# Redesigning a nanobody against MmcQ

Our target is the MmcQ protein from Enterobacterales: MNRQQLFEHISQTYQIEPDYPWKKHSEYAVLRHPRHRKWFALVFPLESHKLGLDAGPVVQVMNIKTHPELTGSLRQQHGVYPAYHMNKEHWISLTLENGLPDSEIIALLDDSFSLTF

Our starting nanobody, numbered sequentially along its chain, is: QVQLVESGGGLVQPGGSLRLSCAASGFTVSDAAMNWYRQVPGQGLEWVTSIGYNGRTTYADSVKGRFTVSRDNPKSTVSLQMNSLKPEDTGVYYCMAEIDSSPFVEHWGQGTQVTVSS

Predicted starting complex, target first:
């Protein structure tokens, strides 16, 4: 899925719009719970080599929270990586395209929303 | 090093006013998103208001019309004007910054106590 499709899902399902707190990183989006404002997802462009890939374009990445006992197994899947710049025990990074099927990306996003409620 | 120091808390009667200040150092306040949170006894941490780097302000429903957030870039401070205070506004108020040099990181102050009681 692409970034626009993801944000449409979040808007329709949770009534939440992305927030952009960083001036010099205007494409870094934060998805927060409306009341306590904890992050349940971050969506940002990232150079592929920063995920440990040898070469490739800038990709759209989503960081989501997951159960720490599952992070190791999840990261064995294509398009799933140790979290970029966040706690790697509780967070993972997903590529939005050319990785997991859209339905699995949505399931992991929904799990992150529930874990951070 | 990033530092946030809140001040201006105290004891006030219902209907009164307080002005909180957050002194920021180690970054450019005008380039940051600045946030106020409060720890309310028995209710946990609650978002109060934010002011973005572009000056856009947002408020929790419980404080709209009573609280005003502002930023003084030359003084590197963010202020929270709290009017028409109620006992349910009692809590520890924290300043939080989201800074370009450390994206994905929340920078928190130590908090200032606000007590609204007769």
């Amino acid at each position: 899925m692409n970034r626009q499709q993801l944000f449409e899902h979040i808007s329709q399902t949770y009534q939440i719009e992305p927030d952009y707190p960083w001036k010099k990183h205007s494409e870094y989006a934060v998805l927060r719970h409306p009341r306590h404002r904890k992050w349940f997802a971050l969506v940002f462009p990232l150079e592929s080599h920063k995920l440990g890939l040898d070469a490739g374009p800038v990709v759209q990445v989503m960081n989501i929270k997951t159960h720490p006992e599952l992070t190791g197994s999840l990261r064995q899947q294509h398009g799933v990586y140790p979290a970029y710049h966040m706690n790697k025990e509780h967070w993972i990074s997903l590529t939005l395209e050319n990785g997991l099927p859209d339905s699995e990306i949505i399931a992991l996003l929904d799990d992150s929303f529930s874990l951070t409620f | 090093q990033v530092q946030l120091v809140e001040s201006g808390g105290g004891l006030v009667q219902p209907g009164g006013s307080l002005r909180l200040s957050c002194a920021a150092s180690g970054f450019t306040v005008s380039d940051a998103a600045m946030n106020w949170y409060r720890q309310v006894p028995g209710q946990g941490l609650e978002w109060v208001t934010s002011i973005g780097y572009n000056g856009r302000t947002t408020y929790a429903d419980s404080v709209k019309g009573r609280f005003t957030v502002s930023r003084d870039n030359p003084k590197s401070t963010v202020s929270l004007q709290m009017n028409s205070l109620k006992p349910e506004d009692t809590g520890v108020y924290y300043c939080m910054a989201e800074i370009d040099s450390s994206p994905f990181v929340e920078h928190w102050g130590q908090g200032t106590q606000v007590t609204v009681s007769s």

All structures and outcomes here come from computed predictions, not from measurements.

## Variant 1

We begin in the binder's CDR3 loop, with Pro103 to Glu and Phe104 to Trp. The proline rests against target Trp22, His25 and Tyr28, and the phenylalanine against target Trp22, Tyr28, Leu42, Phe44, Tyr84 and His85. Relative to the start, these replacements are predicted to be detrimental to binding. No reliable bound structure emerges. Perhaps this largely aromatic pocket resists the charge, the extra bulk, or both.

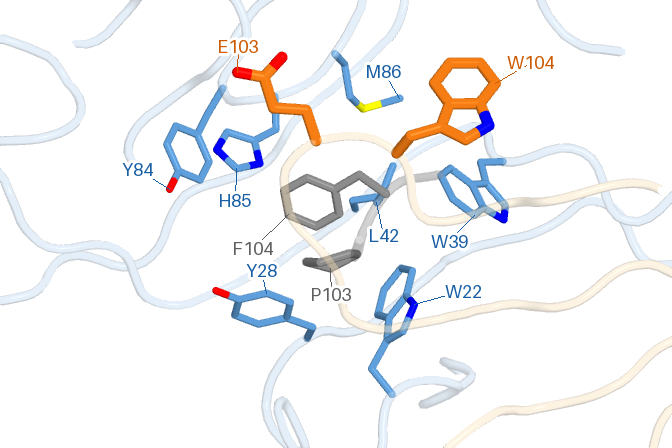
Phe104 to Trp and Pro103 to Glu are overlaid on the earlier pose, with old side chains gray, new ones orange, and target residues, including Trp22 and Tyr28, blue. Dashes in these pictures mark polar contacts in a single prediction; the text follows the consensus of the predictions, so the two can differ.

## Variant 2

Next come Asp100 to Ala and Val105 to Arg, also in CDR3. The aspartate hydrogen-bonds to the backbone of target Lys23 and Lys24, while the valine grazes target Trp39. The predicted affinity roughly equals that of the start, which we keep. Ala100 retains only packing against target Lys24, and Arg105 brushes target Trp22 and Trp39. The contacts don't explain why losing hydrogen bonds costs so little.

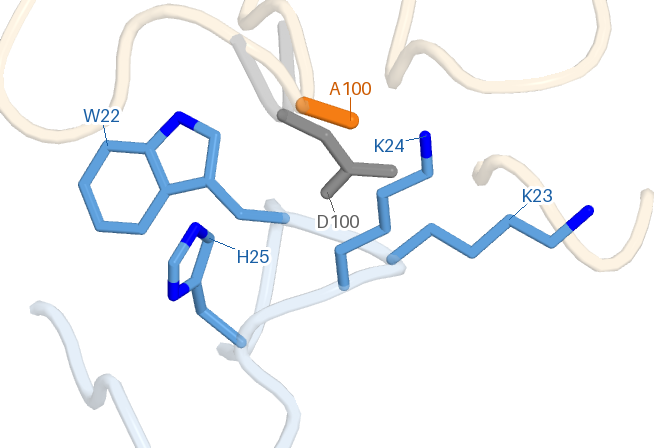
Asp100 to Ala appears beside target Lys23, Lys24 and His25.

## Variant 3

Now take Tyr53 to Asn, in CDR2, with Phe104 to Glu. The tyrosine lies along target Pro21, Trp22 and Lys23, and the phenylalanine occupies the aromatic pocket. This variant's computed binding is weaker than that of the start, and its placement is uncertain. Both rings are gone, and burying a carboxylate in that pocket is probably costly.

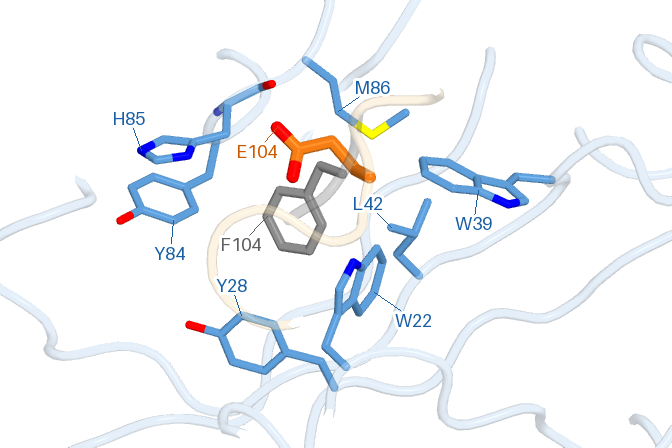
Phe104 to Glu is overlaid on the earlier pose, among target Trp22, Tyr28 and Leu42.

## Variant 4

Here we have Glu98 to Asp and Asp100 to Arg, both in CDR3. Glu98 touches target Pro21 and Trp22 and forms a salt bridge with target Arg32, while Asp100 holds the target's Lys23–His25 loop. This variant is predicted to bind more weakly than the start. We get no dependable contacts, but the shorter acid may reach its partner less easily, and arginine may be unwelcome beside the target's lysines.

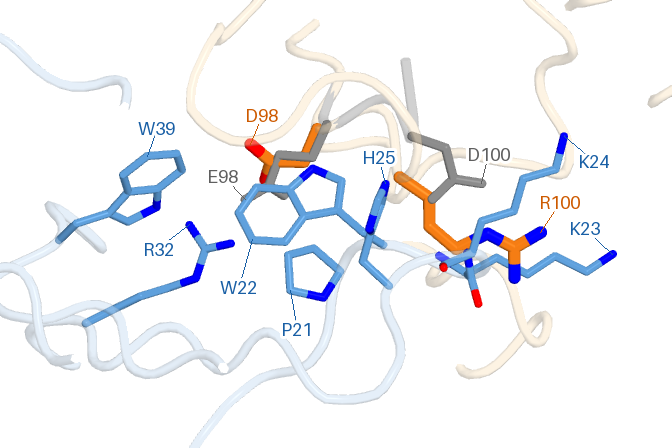
Asp100 to Arg and Glu98 to Asp are overlaid on the earlier pose, near target Lys23, Lys24 and Arg32.

## Variant 5

Consider Ala33 to Ser, in CDR1, with Phe104 to Gly. The alanine sits against target Pro21, and the phenylalanine, remember, fills the aromatic pocket. With these replacements, the binder's predicted hold tightens greatly, and we carry both forward.

Ser33 keeps the packing and adds a hydrogen bond to the backbone of target Pro21. Gly104 only skims the pocket. The new bond may supply the gain, or glycine may let CDR3 settle with less strain; we cannot separate the two.

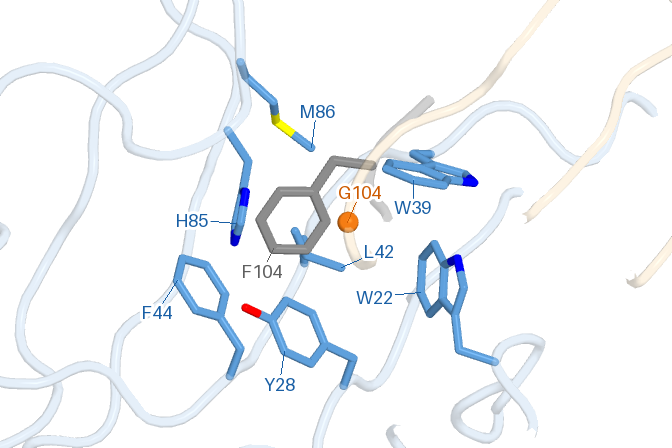
Phe104 to Gly is shown among target Trp22, Tyr28, Leu42 and Phe44.

## Variant 6

At the same positions, we try Ser33 to Thr and Gly104 to Asn. The serine bonds to target Pro21, and the glycine leaves the pocket mostly open. Set against the best design so far, this variant is predicted to be a weaker binder.

Thr33 preserves the hydrogen bond, Asn104 meets target Tyr28, Leu42 and Phe44, and binder Glu98 gains contact with target Trp39. So extra contact need not help. Possibly the amide gives up water without finding good partners in the pocket.

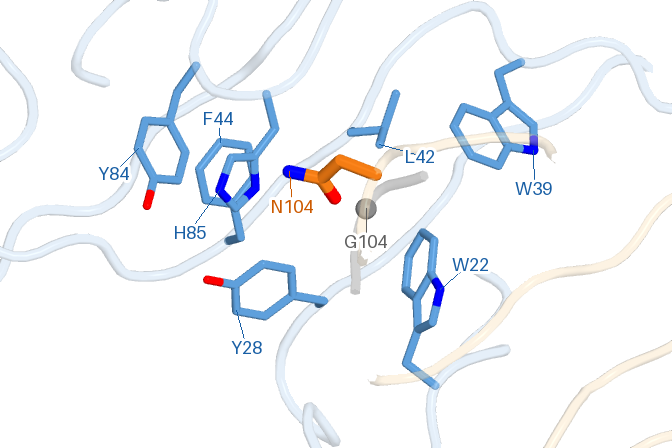
Gly104 to Asn appears with target Tyr28, Leu42 and Phe44.

## Variant 7

Our next pair is Asp31 to Tyr, in CDR1, and Pro103 to Glu. The aspartate forms a salt bridge with target Lys23, and the proline leans on target Trp22, His25 and Tyr28. Relative to the best design so far, the pair is expected to be very detrimental to binding. The complex cannot be modelled confidently. Tyrosine cannot keep the charge pairing, and glutamate probably suits those target rings less well than a compact, rigid proline.

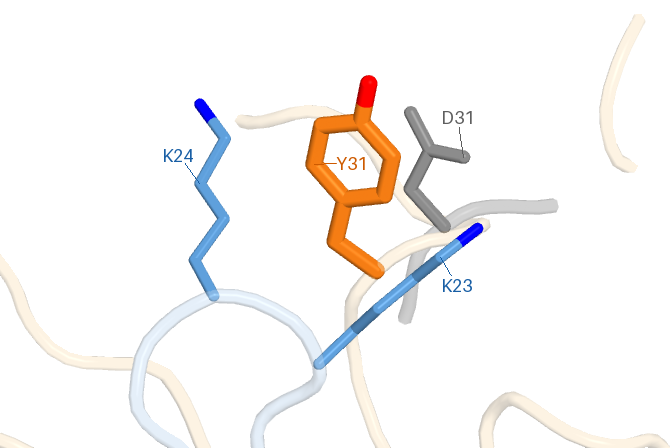
Asp31 to Tyr is drawn beside target Lys23 and Lys24.

## Variant 8

Back in CDR3, we make Glu98 to Leu and Ile99 to Val. The glutamate pairs with target Arg32 while lying against target Pro21 and Trp22, and the isoleucine's backbone hydrogen-bonds to that tryptophan. The expected affinity exceeds that of the best design so far, so both replacements stay.

Leu98 gives up the salt bridge but nestles against target Pro21, Trp22 and Trp39. Val99 keeps the backbone bond, and binder Val105 now reaches target His85. Plausibly these nonpolar surroundings suit leucine better than an acid, though Val99 may contribute.

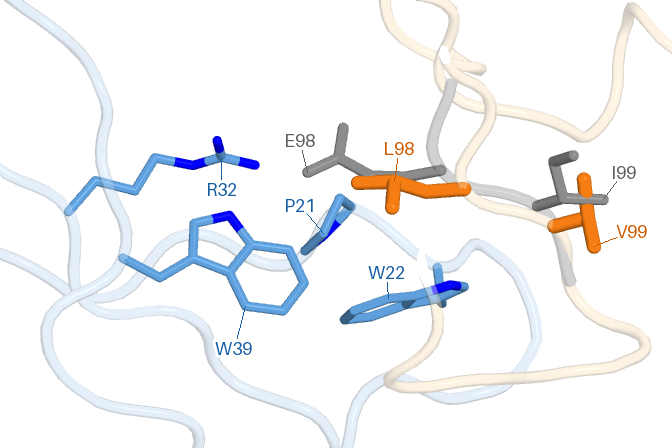
Glu98 to Leu and Ile99 to Val appear with target Pro21, Trp22, Arg32 and Trp39.

## Variant 9

What about Asp31 to His with Ser33 to Thr? The old residues supply the salt bridge to target Lys23 and the hydrogen bond to target Pro21. Modelled binding is on par with the best design so far, which stays unchanged. His31 still touches that lysine without the bridge, and Thr33 keeps the bond. This suggests that the bridge is dispensable, and that Asn104 is the likelier problem in variant 6.

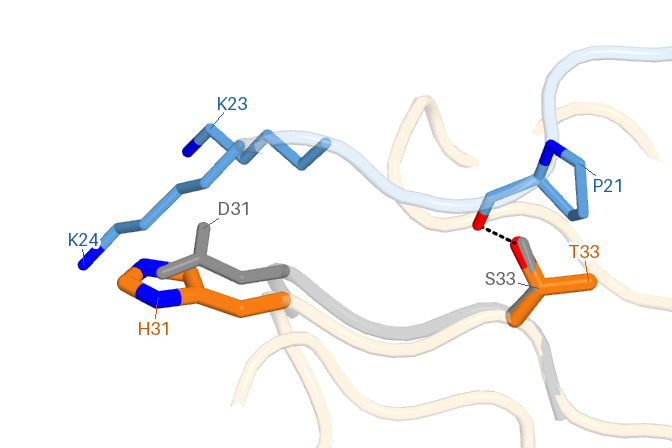
Ser33 to Thr and Asp31 to His are shown near target Pro21 and Lys23.

## Variant 10

We turn to Tyr53 to Asp and Asp100 to Tyr. Between them, the old residues cover the target loop from Pro21 to His25, the tyrosine by packing and the aspartate also by hydrogen bonding. This variant is expected to show far weaker binding than the best design so far. No convincing arrangement emerges. Ring and acid seem not to be interchangeable, perhaps because one faces a packing surface and the other polar backbone.

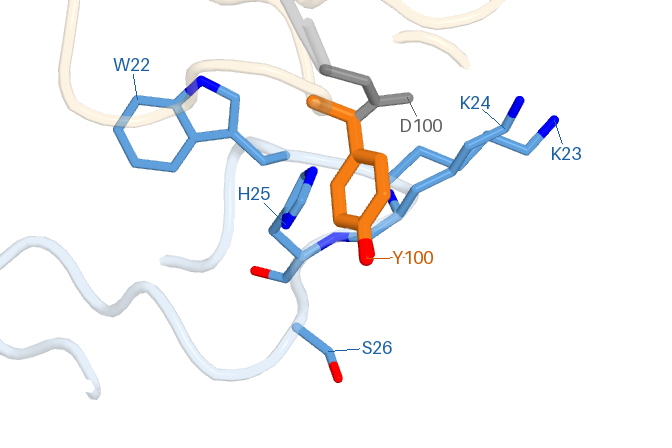
Asp100 to Tyr is overlaid on the earlier pose, beside target Lys23, Lys24 and His25.

## Variant 11

Tyr53 to Asp returns, now with Asp100 to Gln. Again we replace the ring against target Pro21 and the acid bonded to target Lys23 and Lys24. The predicted hold loosens sharply compared with the best design so far, and the binder's position is unresolved. Glutamine can hydrogen-bond but may be too long here, or the shared Asp53 may dominate both results.

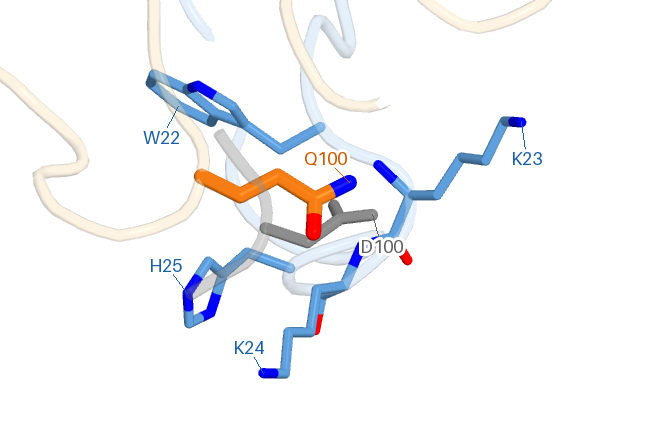
Asp100 to Gln is drawn with target Trp22 through His25.

## Variant 12

Now we try Ser33 to Ile and Leu98 to Ile. Both old residues touch target Pro21, and the leucine also meets target Trp22 and Trp39. Set against the best design so far, this is computed to be a much weaker binder, with no trustworthy pose. Ile33 has no hydroxyl to offer, and bulky, beta-branched side chains at both positions might crowd the target's proline.

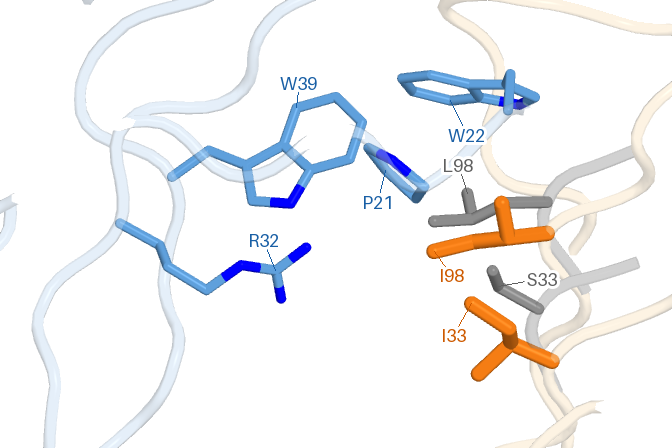
Leu98 to Ile and Ser33 to Ile appear near target Pro21, Trp22 and Trp39.

## Variant 13

Next are Asp31 to Phe and Val105 to Ser. The aspartate pairs with target Lys23, and the valine rests on target His85. These replacements are predicted to be detrimental to binding, relative to the best design so far. Phe31 hardly reaches the lysine, while Ser105 trades packing for a hydrogen bond to the histidine's backbone. That bond apparently fails to repay the contacts lost.

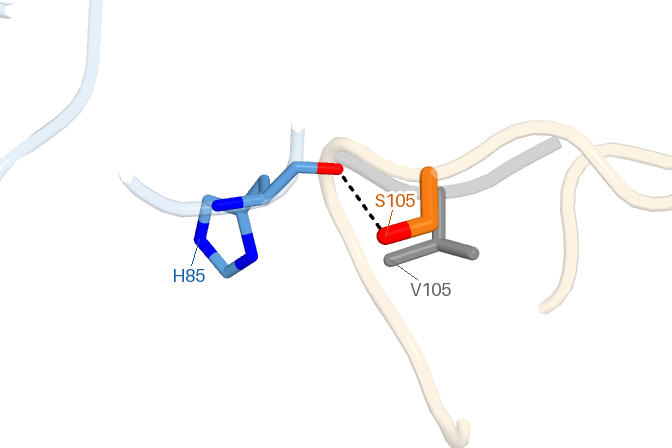
Val105 to Ser is shown beside target His85.

## Variant 14

Take Pro103 to Asn with Gly104 to Val. The proline contacts target Trp22, His25 and Tyr28, and the glycine lightly brushes the neighboring pocket. Predicted affinity trails far behind that of the best design so far. We have no secure structure to inspect, but proline and glycine favor unusual backbone shapes, so replacing both may distort this part of CDR3.

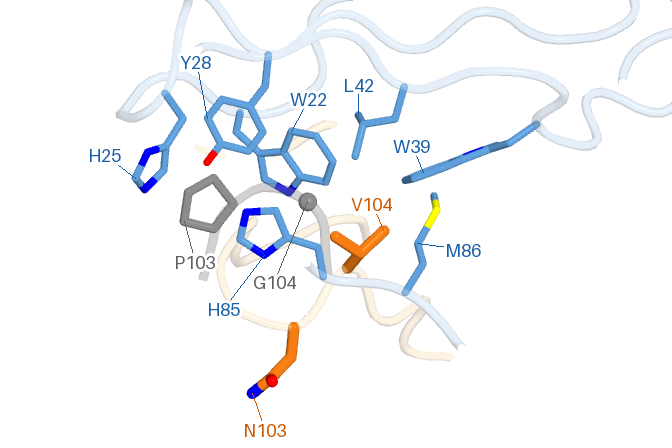
Gly104 to Val and Pro103 to Asn appear among target Trp22, His25 and Tyr28.

## Variant 15

Here the replacements are Tyr53 to Trp and, in CDR3, Glu106 to Tyr. Tyr53 spans target Pro21, Trp22 and Lys23, and Glu106 lies against target Trp39. Computed binding is weaker than that of the best design so far. Trp53 gains a hydrogen bond to the backbone of target Tyr20 but loses its packing against target Trp22, while Tyr106 still meets target Trp39. The lost packing may matter, although either replacement could be responsible.

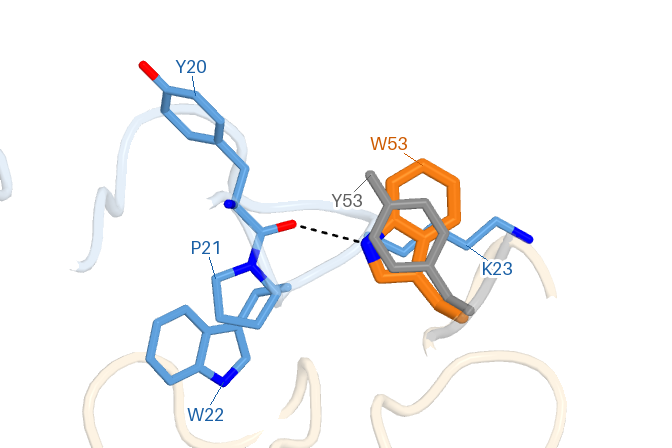
Tyr53 to Trp is drawn with target Tyr20 through Lys23.

## Variant 16

We move to Asp100 to Gly and Val105 to Leu. The aspartate grips the target's Lys23–His25 loop, and the valine touches target His85. We expect far weaker binding than with the best design so far.

Gly100 keeps only its backbone bond to target His25, and Leu105 just grazes target Trp39 and His85. Alanine at position 100 is tolerated in variant 2, so lost hydrogen bonds seem an incomplete explanation. Glycine's flexibility or poorer packing at 105 may add to the cost.

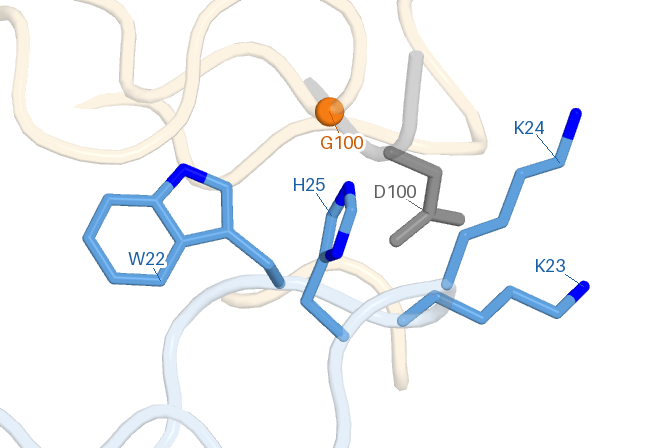
Asp100 to Gly appears beside target Lys23, Lys24 and His25.

## Variant 17

Now consider Val99 to Gln and Asp100 to Ser. The valine's backbone bonds to target Trp22, and the aspartate bonds to the backbone of target Lys23 and Lys24. The modelled hold loosens relative to the best design so far.

Ser100 preserves the hydrogen bonds with less packing, but Gln99 loses its bond. Elsewhere, binder Asp31 gains a salt bridge to target Lys24, and binder Val105 slips off target His85. A small shift of CDR3 could explain this.

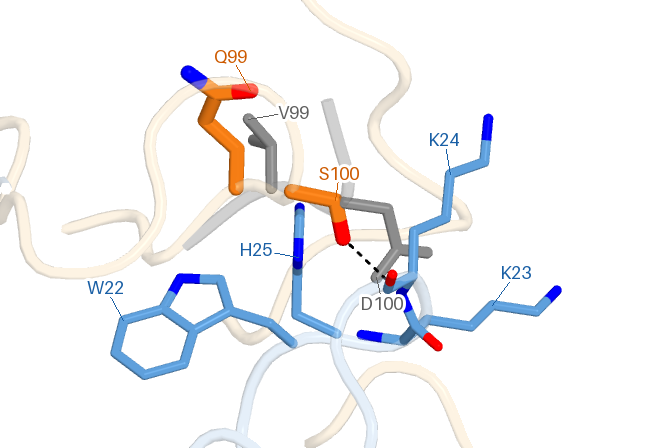
Asp100 to Ser and Val99 to Gln are shown with target Trp22 through His25.

## Variant 18

This pair is Tyr53 to Met and Asp100 to Trp, replacing residues that lie along the target from Pro21 to His25. Set against the best design so far, the variant is predicted to be a far weaker binder, and it cannot be placed reliably. Methionine may be a poor substitute for a flat ring, and tryptophan is probably too large for the aspartate's niche.

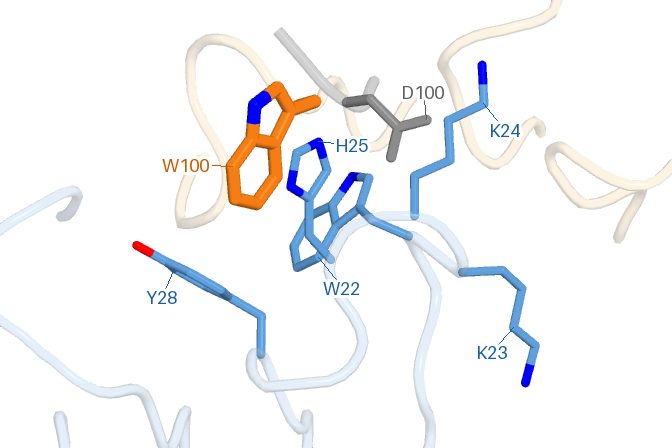
Asp100 to Trp is drawn near target Lys23, Lys24, His25 and Tyr28.

## Variant 19

In CDR2, we make Gly52 to Lys and Thr57 to Ile. Neither old residue touches the target consistently. Relative to the best design so far, these replacements are predicted to be beneficial for binding, and we keep both. Lys52 forms a salt bridge with target Asp19, while Ile57 still makes no steady contact. The new charge pair is the natural explanation, though it is not tested alone.

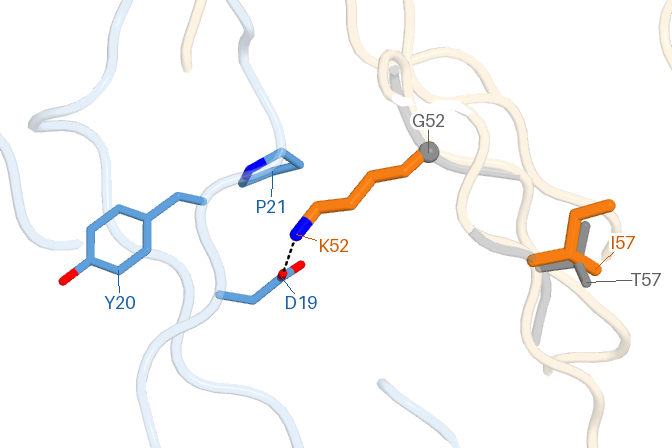
Gly52 to Lys and Thr57 to Ile appear with target Asp19, Tyr20 and Pro21.

## The resulting design

Our best design overall combines Ala33 to Ser, Gly52 to Lys, Thr57 to Ile, Glu98 to Leu, Ile99 to Val and Phe104 to Gly. Its interface is confidently modelled, and its predicted binding is far better than the start's.

Its sequence is: QVQLVESGGGLVQPGGSLRLSCAASGFTVSDASMNWYRQVPGQGLEWVTSIKYNGRITYADSVKGRFTVSRDNPKSTVSLQMNSLKPEDTGVYYCMALVDSSPGVEHWGQGTQVTVSS

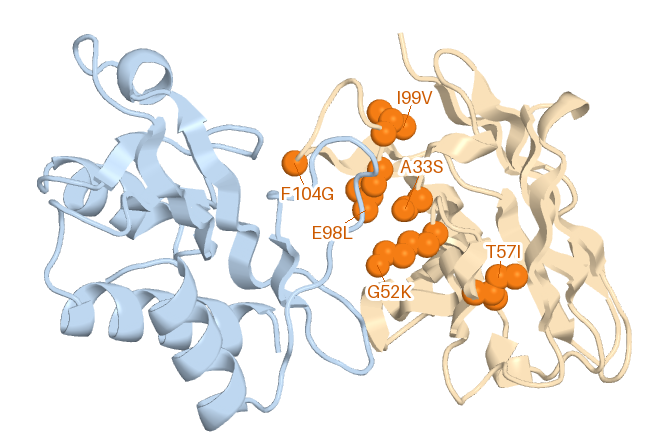
The whole complex shows the target in pale blue and the binder in pale orange, with side chains that differ from the start as orange spheres.

## What MmcQ wants from a binder

Because the replacements come in pairs, our lessons about single positions are inferences. The predictions favor a binder that follows the target loop from Asp19 to His25. On the binder, that means lysine at 52 facing target Asp19, a small hydroxyl side chain at 33 for the backbone of target Pro21, and tyrosine at 53 lying across the loop. The backbone of binder residue 99 bonds to target Trp22, and aspartate at 100 suits the backbone of the target's lysines. The salt bridge from binder Asp31 appears optional.

Around the target's aromatic residues, the predictions favor well-fitted nonpolar side chains: leucine at binder position 98, proline at 103 and valine at 105, with glycine at 104 leaving the pocket largely unfilled.

They disfavor designs with long or bulky side chains at 100, large rings at 31, isoleucine at both 33 and 98, or the tested substitutes for Tyr53 and Pro103. Against this target, predicted binding appears to reward a side chain's fit more than the sheer amount of contact it makes.